Mutating a minibinder against a tetratricopeptide repeat protein

The surface covered by the binder was a patch of helices and connecting loops on a tetratricopeptide repeat protein from an unclassified Mesorhizobium, possibly a single domain of it. Alanines, methionines and tryptophans lay there among charged side chains. All structures and binding effects described here were predicted by computer, and none was measured in a laboratory.

Target sequence: MGWALWEKNDCEAALTAMRKMSRIPSGAHRMVAGIHACLGNQREAKEALAVSLKDSPGDSISQQRKQWEKNYTAPGTLERWIGHMRFAGLPE

Starting binder, 75 residues: PPLTEAERIARLKERLRDLAVRAGDAAYDTGSSAYASVAEQALFVLMQPPGEITLGAMERQLERLERRVERLEAQ

In silico complex, binder last:
């Protein structure tokens, strides 16, 4: 199925964007974690999430659902993001 | 000939990437959570698979985020 290859291309594009930033802003480390999780890079995802949690120690799966659910009504979109956060080790 | 849907998506994704970089650099330079939020939302949209977001929805999100950056820069 071409869907999995398309998803990888989208996450590679997001990684390219992060690499083009001069420096990673403190609010963006969670996105780095999610991008690496999408690409299957668990070590890098866990490292980025650890940095993110230093900036946002109360972050959790519950908080991530709350943050994104208002903007996206498609059920697969949110659950895919939550899956990336779990892969990176974000606590419930 | 007019752009295909795939070419239009690719161009929107290029604009989303450019916006994320611009907002991310501004967030770092200013310490602004508002710029960081724009960068985060742009990356989130960029990561959506084709079946989860329409071309029109992607375009509307991009335009909304671009206007937000313009307002922040005008302050």
């Amino acid at each position: 199925m071409g869907w999995a290859l398309w998803e990888k291309n989208d996450c590679e594009a997001a990684l390219t964007a992060m690499r083009k930033m001069s420096r990673i802003p403190s609010g963006a480390h969670r996105m780095v974690a999610g991008i690496h999780a999408c690409l299957g890079n668990q070590r890098e995802a866990k490292e980025a999430l650890a940095v993110s949690l230093k900036d946002s120690p109360g972050d959790s799966i519950s908080q991530q659902r709350k943050q994104w659910e208002k903007n996206y009504t498609a059920p697969g979109t949110l659950e895919r993001w939550i899956g990336h956060m779990r892969f990176a080790g974000l606590p419930e | 000939p007019p752009l295909t849907e795939a070419e239009r998506i690719a161009r929107l994704k290029e604009r989303l990437r450019d916006l994320a970089v611009r907002a991310g650099d501004a967030a770092y330079d200013t310490g602004s959570s508002a710029y960081a939020s724009v960068a985060e939302q742009a990356l989130f949209v960029l990561m959506q698979p084709p079946g989860e977001i329409t071309l029109g929805a992607m375009e509307r999100q991009l335009e909304r985020l671009e206007r937000r950056v313009e307002r922040l820069e005008a302050q």

The binder met this surface with its first two helices and the loop after the second. Each variant was made from the best design so far, the incumbent, and compared with it. Every mutation was in the binder.

The first variant changed arginine 17 to valine and was predicted to bind more tightly. In helix 1, the arginine had rested against the target's Ala17; valine kept that contact and added the target's Ala13, while the binder's Met47 gained target Gly34. Alanines offer no side-chain partner for a charge, so a compact nonpolar residue probably suited them better. This variant became the incumbent.

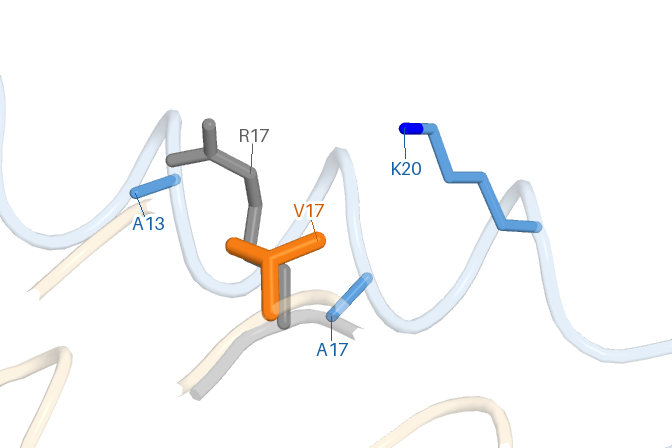
Arginine 17 to valine beside target Ala13, Ala17 and Lys20, with the old side chain gray, the new one orange and the target's residues blue. Each close-up shows one of several predicted models, with close polar atoms joined by dashes; the description keeps to bonds found in a majority of the models.

Glycine 24 to leucine, together with proline 50 to isoleucine, was predicted to weaken binding greatly. Gly24 in helix 1 had grazed target Met21 and Pro25, and the loop's Pro50 had leaned on target Trp6. No reliable complex was modelled. Leucine may have lacked room, or the loop may have needed proline's rigidity.

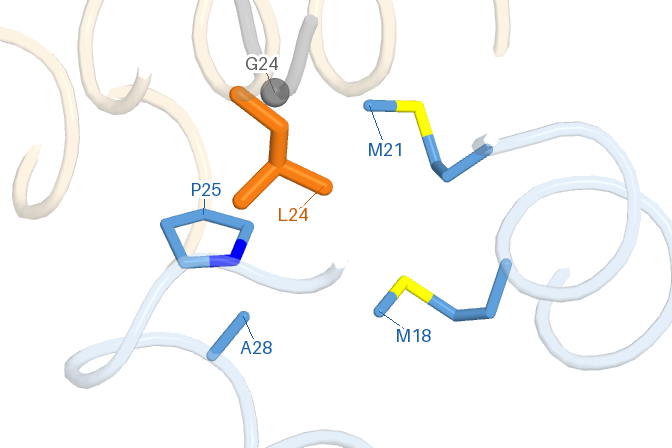
Glycine 24 to leucine, near target Met18, Met21, Pro25 and Ala28.

Lysine 13 to methionine with valine 21 to leucine, both in helix 1, gave a much poorer predicted binder. Position 13 traded a salt bridge with target Asp10 for contact with target Trp6. Position 21 kept target Lys20 but moved from Ala17 to Met21, and the binder's Asp25 lost its hydrogen bond to the backbone of target Ser22. The new nonpolar contacts apparently did not repay these losses.

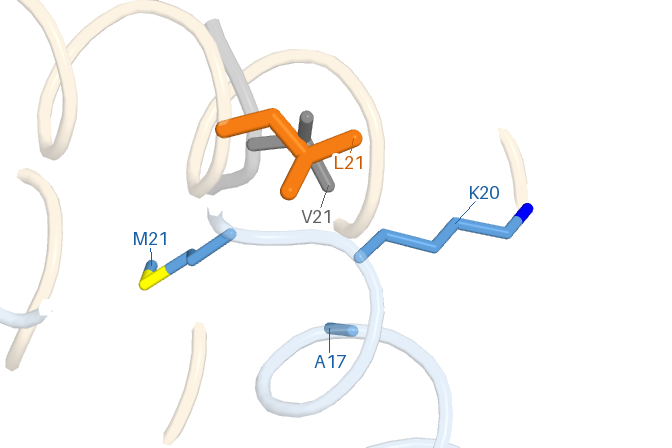
Valine 21 to leucine, with target Ala17, Lys20 and Met21.

Changing tyrosine 28 to histidine in helix 1 was predicted to weaken binding. Both rings touched and hydrogen-bonded to target Arg23, but only tyrosine reached target Pro25. The smaller, more polar ring probably covered this loop less well, and a salt bridge gained between binder Glu52 and target Arg80 did not compensate.

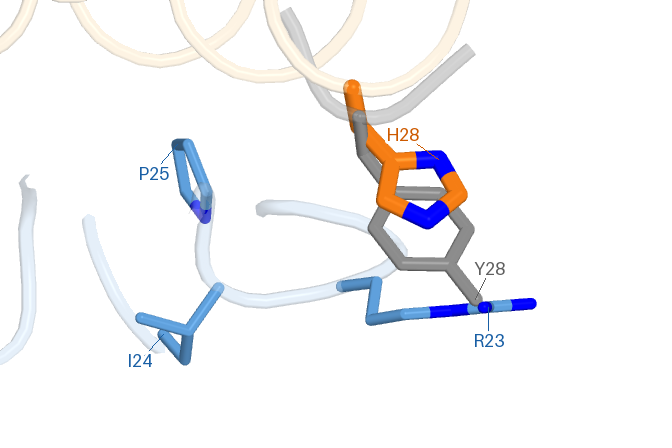
Tyrosine 28 to histidine, by target Arg23, Ile24 and Pro25.

A variant pairing alanine 20 to arginine with leucine 46 to valine was predicted to bind far more weakly. Ala20 in helix 1 had sat lightly against target Ala17 and Met21, and Leu46 in helix 2 had covered target Ala13 and Ala14. The variant could not be placed with confidence. Arginine may have crowded the interface, or valine may have fallen short of the alanines.

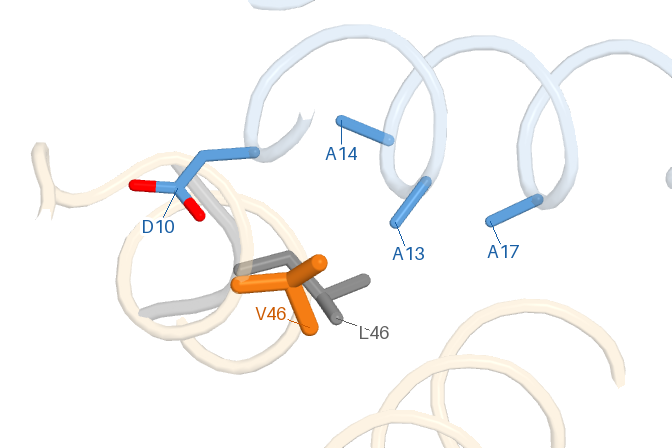
Leucine 46 to valine, overlaid on the earlier design's pose, near target Asp10, Ala13, Ala14 and Ala17.

Glutamate 40 to threonine and methionine 47 to tyrosine, both in helix 2, were together predicted to strengthen binding greatly. Glu40 had formed a salt bridge with target Arg30 and touched Met31 and Trp68, whereas threonine only brushed the surface. Met47 had contacted target Cys11, Gly34, Ile35 and Trp81. Tyrosine gave up Cys11 but added Met31, Cys38, Arg80 and His84, hydrogen-bonding to His84 and, through the backbone, to Arg80. The binder's Leu43 also gained target Met21 and Ile35, though a few contacts elsewhere lapsed.

A ring with a polar tip plausibly suited this largely nonpolar pocket with a histidine in it, but neither mutation was tested alone. Both were carried forward in the new incumbent.

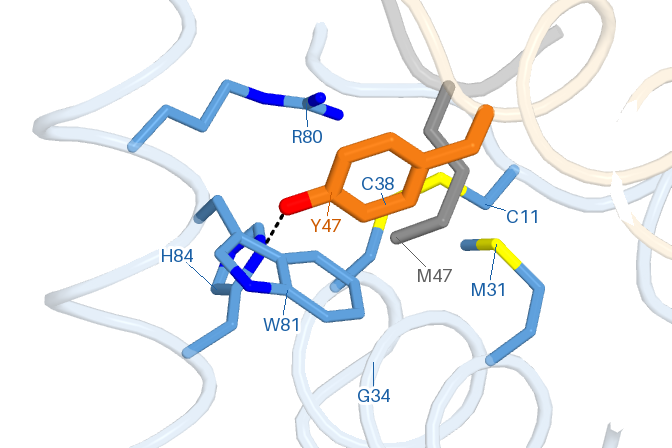
Methionine 47 to tyrosine, among target Cys11, Met31, Gly34, Cys38, Arg80, Trp81 and His84.

Leucine 43 to phenylalanine made a far poorer predicted binder. From helix 2, leucine had nestled among target Ala14, Met18, Met21, Met31 and Ile35, and with phenylalanine no dependable binding arrangement emerged. Since both residues are hydrophobic, shape was the likely cause: the larger, rigid ring may not have fitted the hollow.

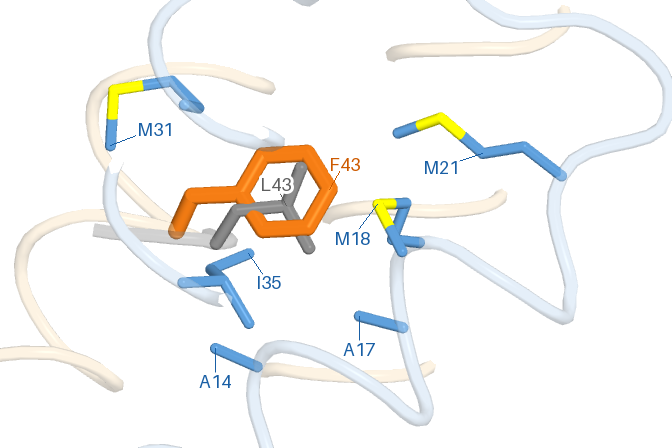
Leucine 43 to phenylalanine, amid target Ala14, Ala17, Met18, Met21, Met31 and Ile35.

Alanine 6 to glycine left predicted binding essentially unchanged. The alanine, early in helix 1, had touched target Leu5, and glycine made no lasting contact. That peripheral contact seemed to matter little, and the incumbent stayed.

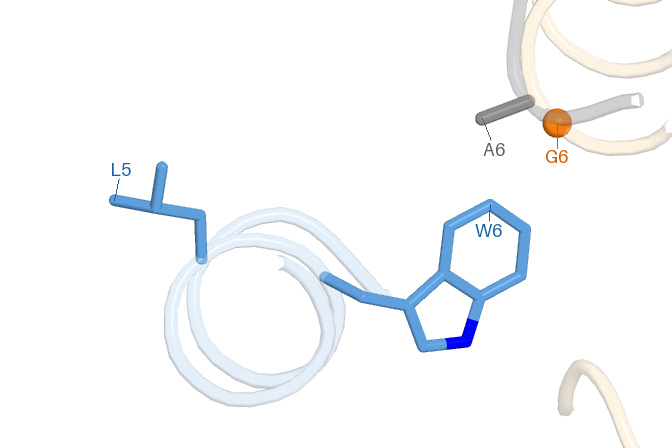
Alanine 6 to glycine, near target Leu5 and Trp6.

Alanine 6 to threonine plus leucine 43 to glutamate was predicted to weaken binding severely. The model found no convincing complex to replace the old contacts with target Leu5 and the methionine-rich hollow. Burying a charge among nonpolar side chains is costly, and position 6 had just tolerated a change, so glutamate was the likelier cause.

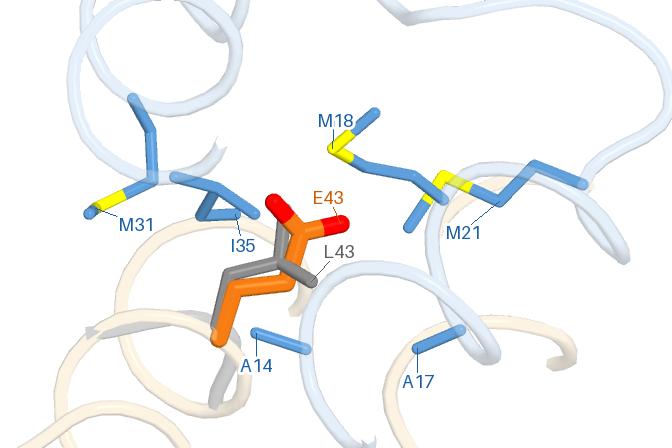
Leucine 43 to glutamate, superimposed on the earlier design's pose, with target Ala14, Met18, Met21, Met31 and Ile35.

With aspartate 25 to asparagine and alanine 39 to valine, predicted binding stayed about the same. Valine, in helix 2, made firmer contact with target Met21 and Pro25 than alanine had. Asparagine lost the aspartate's hydrogen bonds to target Ser22, and binder Val21 slipped off target Ala17. Gains and losses may have cancelled, and neither mutation was kept.

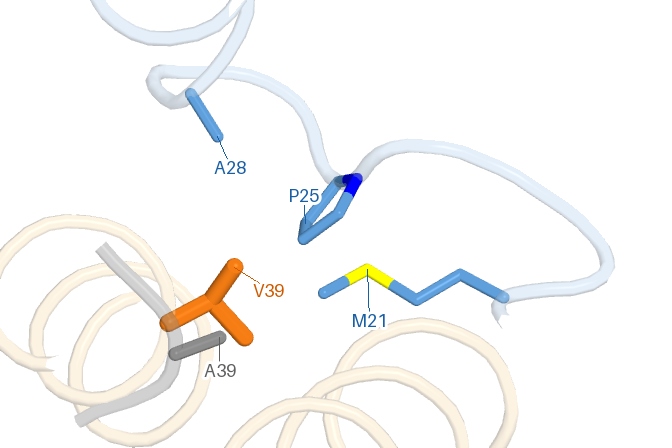
Alanine 39 to valine, beside target Met21, Pro25 and Ala28.

The variant combining valine 17 to tyrosine with tyrosine 47 to methionine was predicted to bind much more weakly. Tyr17 left target Ala13 and reached Trp6 and Lys20. Met47 touched only target Cys11, Ala14 and Ile35, without the hydrogen bonds to Arg80 and His84, and binder Leu43 lost target Met21 and Ile35. This supported a role for Tyr47, although the added bulk at position 17 could also have hurt.

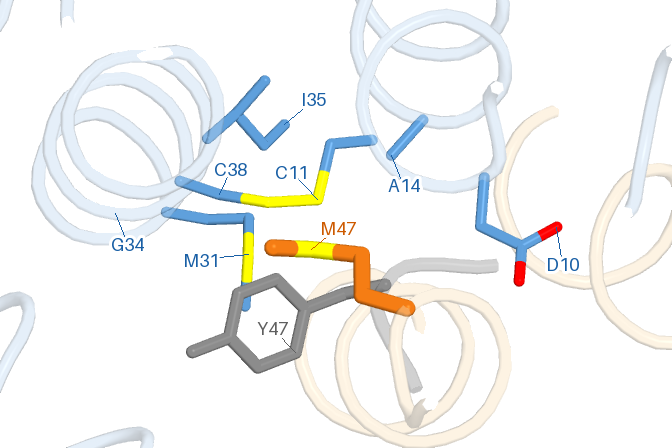
Tyrosine 47 to methionine, with target Cys11, Ala14, Met31, Gly34, Ile35 and Cys38.

Isoleucine 9 to arginine, glutamate 59 to arginine and valine 69 to alanine produced a better predicted binder. None of these positions, the first in helix 1 and the others in helix 3, touched the target consistently before or after. Elsewhere, binder Phe44, Pro49 and Glu52 gained contacts with target Thr77, Asp10 and Arg80, respectively, while Asp25 lost a hydrogen bond to target Ser22 and Tyr47 lost target Ile35. These small shifts did not clearly explain the result. The variant became the incumbent, with all three mutations.

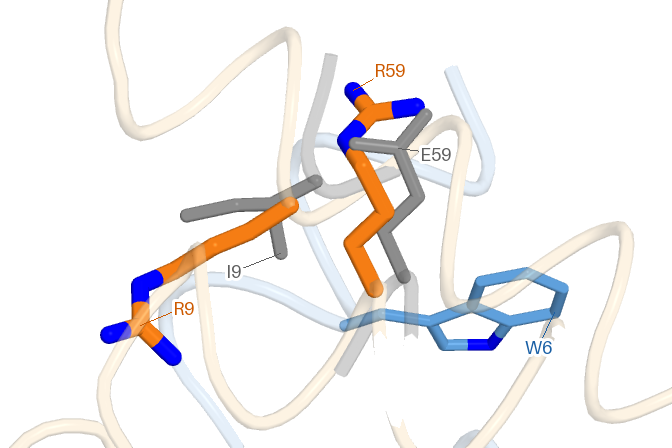
Isoleucine 9 to arginine and glutamate 59 to arginine, shown with target Trp6.

Threonine 40 to asparagine alongside leucine 43 to phenylalanine was predicted to weaken binding sharply. Thr40 had only skimmed target Gly27, Ala28 and Met31, while Leu43 had filled the hollow, and the variant's placement was uncertain. Phenylalanine alone had done similar harm, so little could be learned about asparagine.

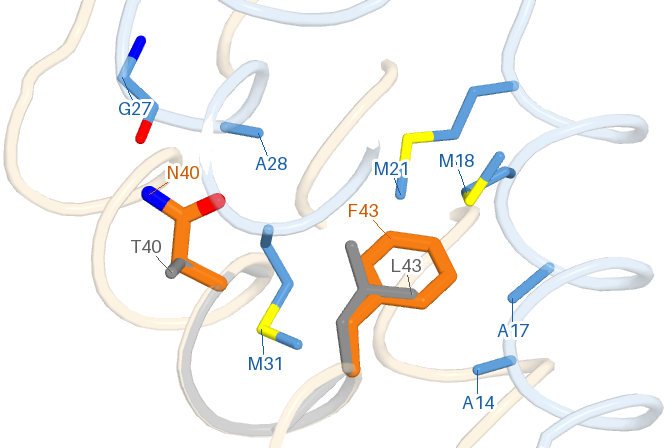
Leucine 43 to phenylalanine and threonine 40 to asparagine, laid over the earlier design's pose, near target Met18, Met21, Gly27, Ala28 and Met31.

Alanine 20 to glycine, leucine 43 to valine and tyrosine 47 to phenylalanine yielded a much poorer predicted binder, with no trustworthy complex. Glycine tends to loosen a helix, valine could have underfilled the hollow at target Met18 and Met31, and phenylalanine lacked the hydroxyl to bond with target His84. Any of these might have contributed.

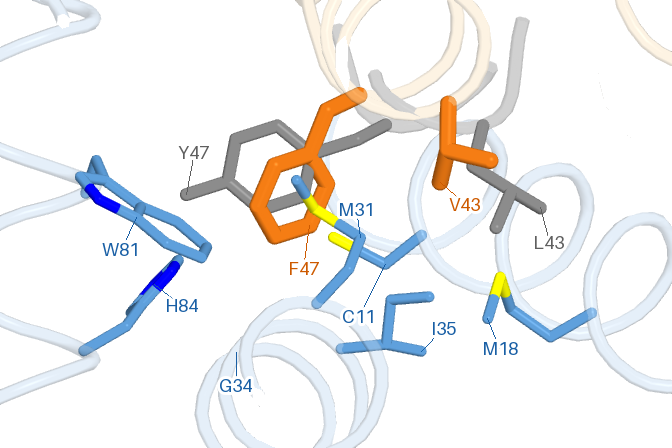
Tyrosine 47 to phenylalanine and leucine 43 to valine, among target Met18, Met31, Ile35, Trp81 and His84.

Valine 17 to tryptophan, valine 21 to glutamate and tyrosine 47 to leucine were jointly predicted to weaken binding greatly. No credible arrangement was found. The mutations put bulk where valine had covered target Ala13 and Ala17, added charge beside target Ala17 and Lys20, and removed the ring and hydroxyl from the pocket. Their effects could not be separated.

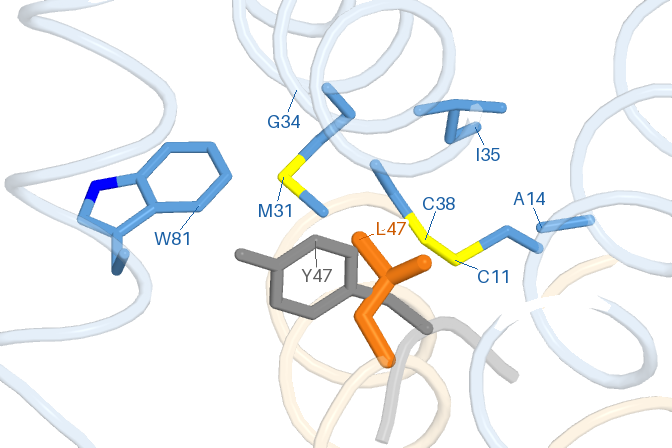
Tyrosine 47 to leucine, near target Cys11, Met31, Gly34, Ile35, Cys38 and Trp81.

A variant carrying alanine 20 to arginine, glutamine 48 to glutamate and glutamate 52 to serine was predicted to bind far more weakly, and its position on the target was unresolved. In the binder's loop, Gln48 had barely met the target, but Glu52 had hydrogen-bonded to target Thr77 and formed a salt bridge with Arg80, which serine cannot do. Arginine at position 20 was also suspect, having featured in an earlier large loss.

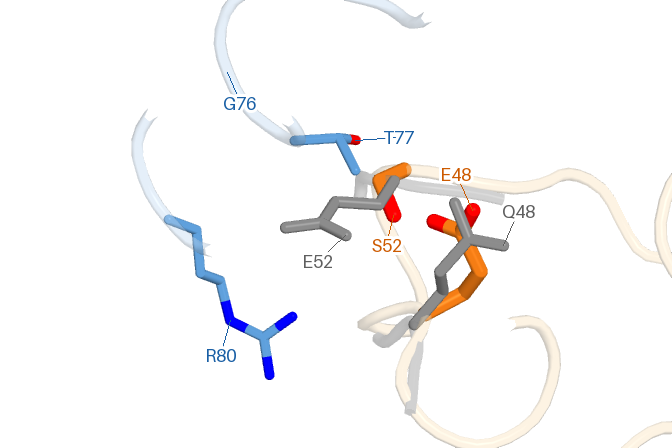
Glutamate 52 to serine and glutamine 48 to glutamate, placed on the earlier design's pose, by target Gly76, Thr77 and Arg80.

Leucine 46 to isoleucine with proline 49 to phenylalanine was a far poorer predicted binder. Isoleucine retained target Ala13 and Ala14, and phenylalanine added target Cys11 and Cys38 to the loop's contacts with Asp10 and Arg80. Binder Lys13 regained its salt bridge, but Val17, Leu43 and Tyr47 lost target Ala13, Ile35 and Gly34, respectively. The new contacts may have come at the expense of the central fit.

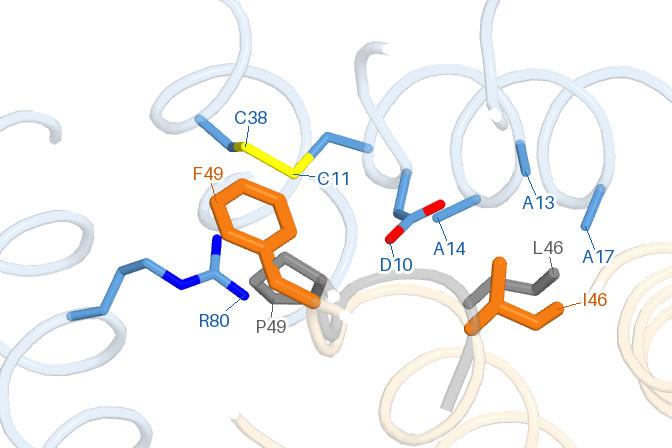
Proline 49 to phenylalanine and leucine 46 to isoleucine, with target Asp10, Cys11, Ala13, Ala14, Cys38 and Arg80.

Glutamate 14 to phenylalanine and leucine 43 to phenylalanine were predicted to weaken binding heavily, leaving no well-defined complex. Glu14 in helix 1 had made no persistent target contact, so the ring replacing Leu43 among the target's methionines was again the probable cause.

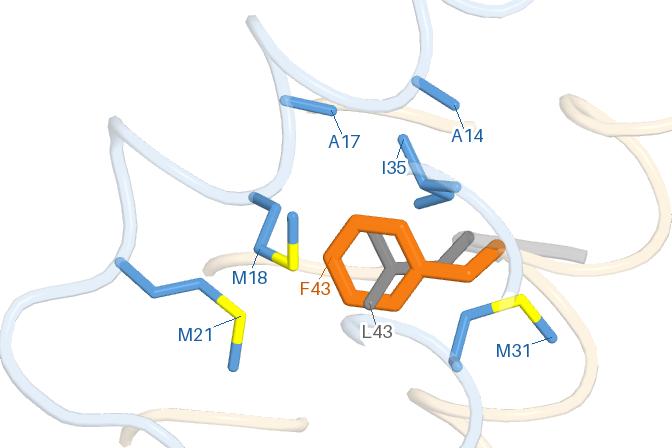
Leucine 43 to phenylalanine, surrounded by target Ala14, Met18, Met21, Met31 and Ile35.

Alanine 6 to glycine, tyrosine 28 to arginine and tyrosine 47 to tryptophan gave a variant predicted to bind much more weakly. Position 6 remained out of contact. Arg28 still touched target Arg23, putting like charges together, and its hydrogen bond moved to target Ser22. Trp47 kept the hydrogen bonds to target Arg80 and His84 and added one to Gly34's backbone, but binder Pro49 and Glu52 lost their packing against target Asp10 and Arg80. Charge repulsion or displacement of the loop by the larger ring may have been responsible.

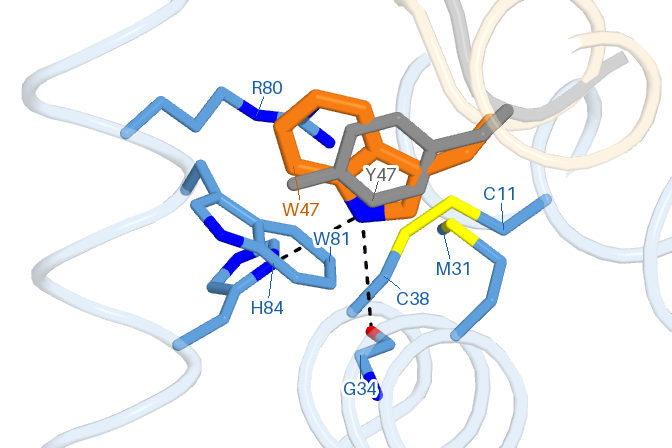
Tyrosine 47 to tryptophan, among target Cys11, Met31, Gly34, Cys38, Arg80, Trp81 and His84.

The best design overall was thus the incumbent carrying Arg9, Val17, Thr40, Tyr47, Arg59 and Ala69. It was predicted to bind far more tightly than the starting design, with a confidently modelled interface.

Final sequence: PPLTEAERRARLKERLVDLAVRAGDAAYDTGSSAYASVATQALFVLYQPPGEITLGAMRRQLERLERRAERLEAQ

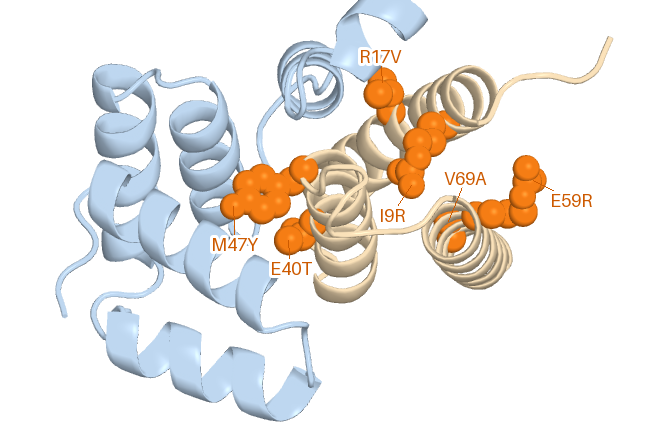
The whole final complex, with the target pale blue, the binder pale orange and side chains that differ from the start as orange spheres.

The predictions favored a closely fitted, largely nonpolar core on the binder's second helix. Leucine at 43 suited the hollow of target Met18, Met21, Met31 and Ile35. Tyrosine at 47 offered a ring near target Trp81 and a hydrogen bond to His84, although it was never changed alone. Alongside them, Phe44 covered target Met31, Trp68 and Thr77, and Leu46 covered target Ala13 and Ala14.

On the first helix, the predictions favored compact, nonpolar valine over arginine at 17, and tyrosine over histidine at 28, against target Arg23. Less directly, they supported keeping small residues at 20 and 24, valine at 21, proline at 49, and an acidic side chain at 52 facing target Thr77 and Arg80. The clearest thing to avoid was phenylalanine at 43. Variants with charge at 20 or 43, large rings at 17 or 49, or a replacement for Tyr47 were also much poorer predicted binders, though always with other mutations present.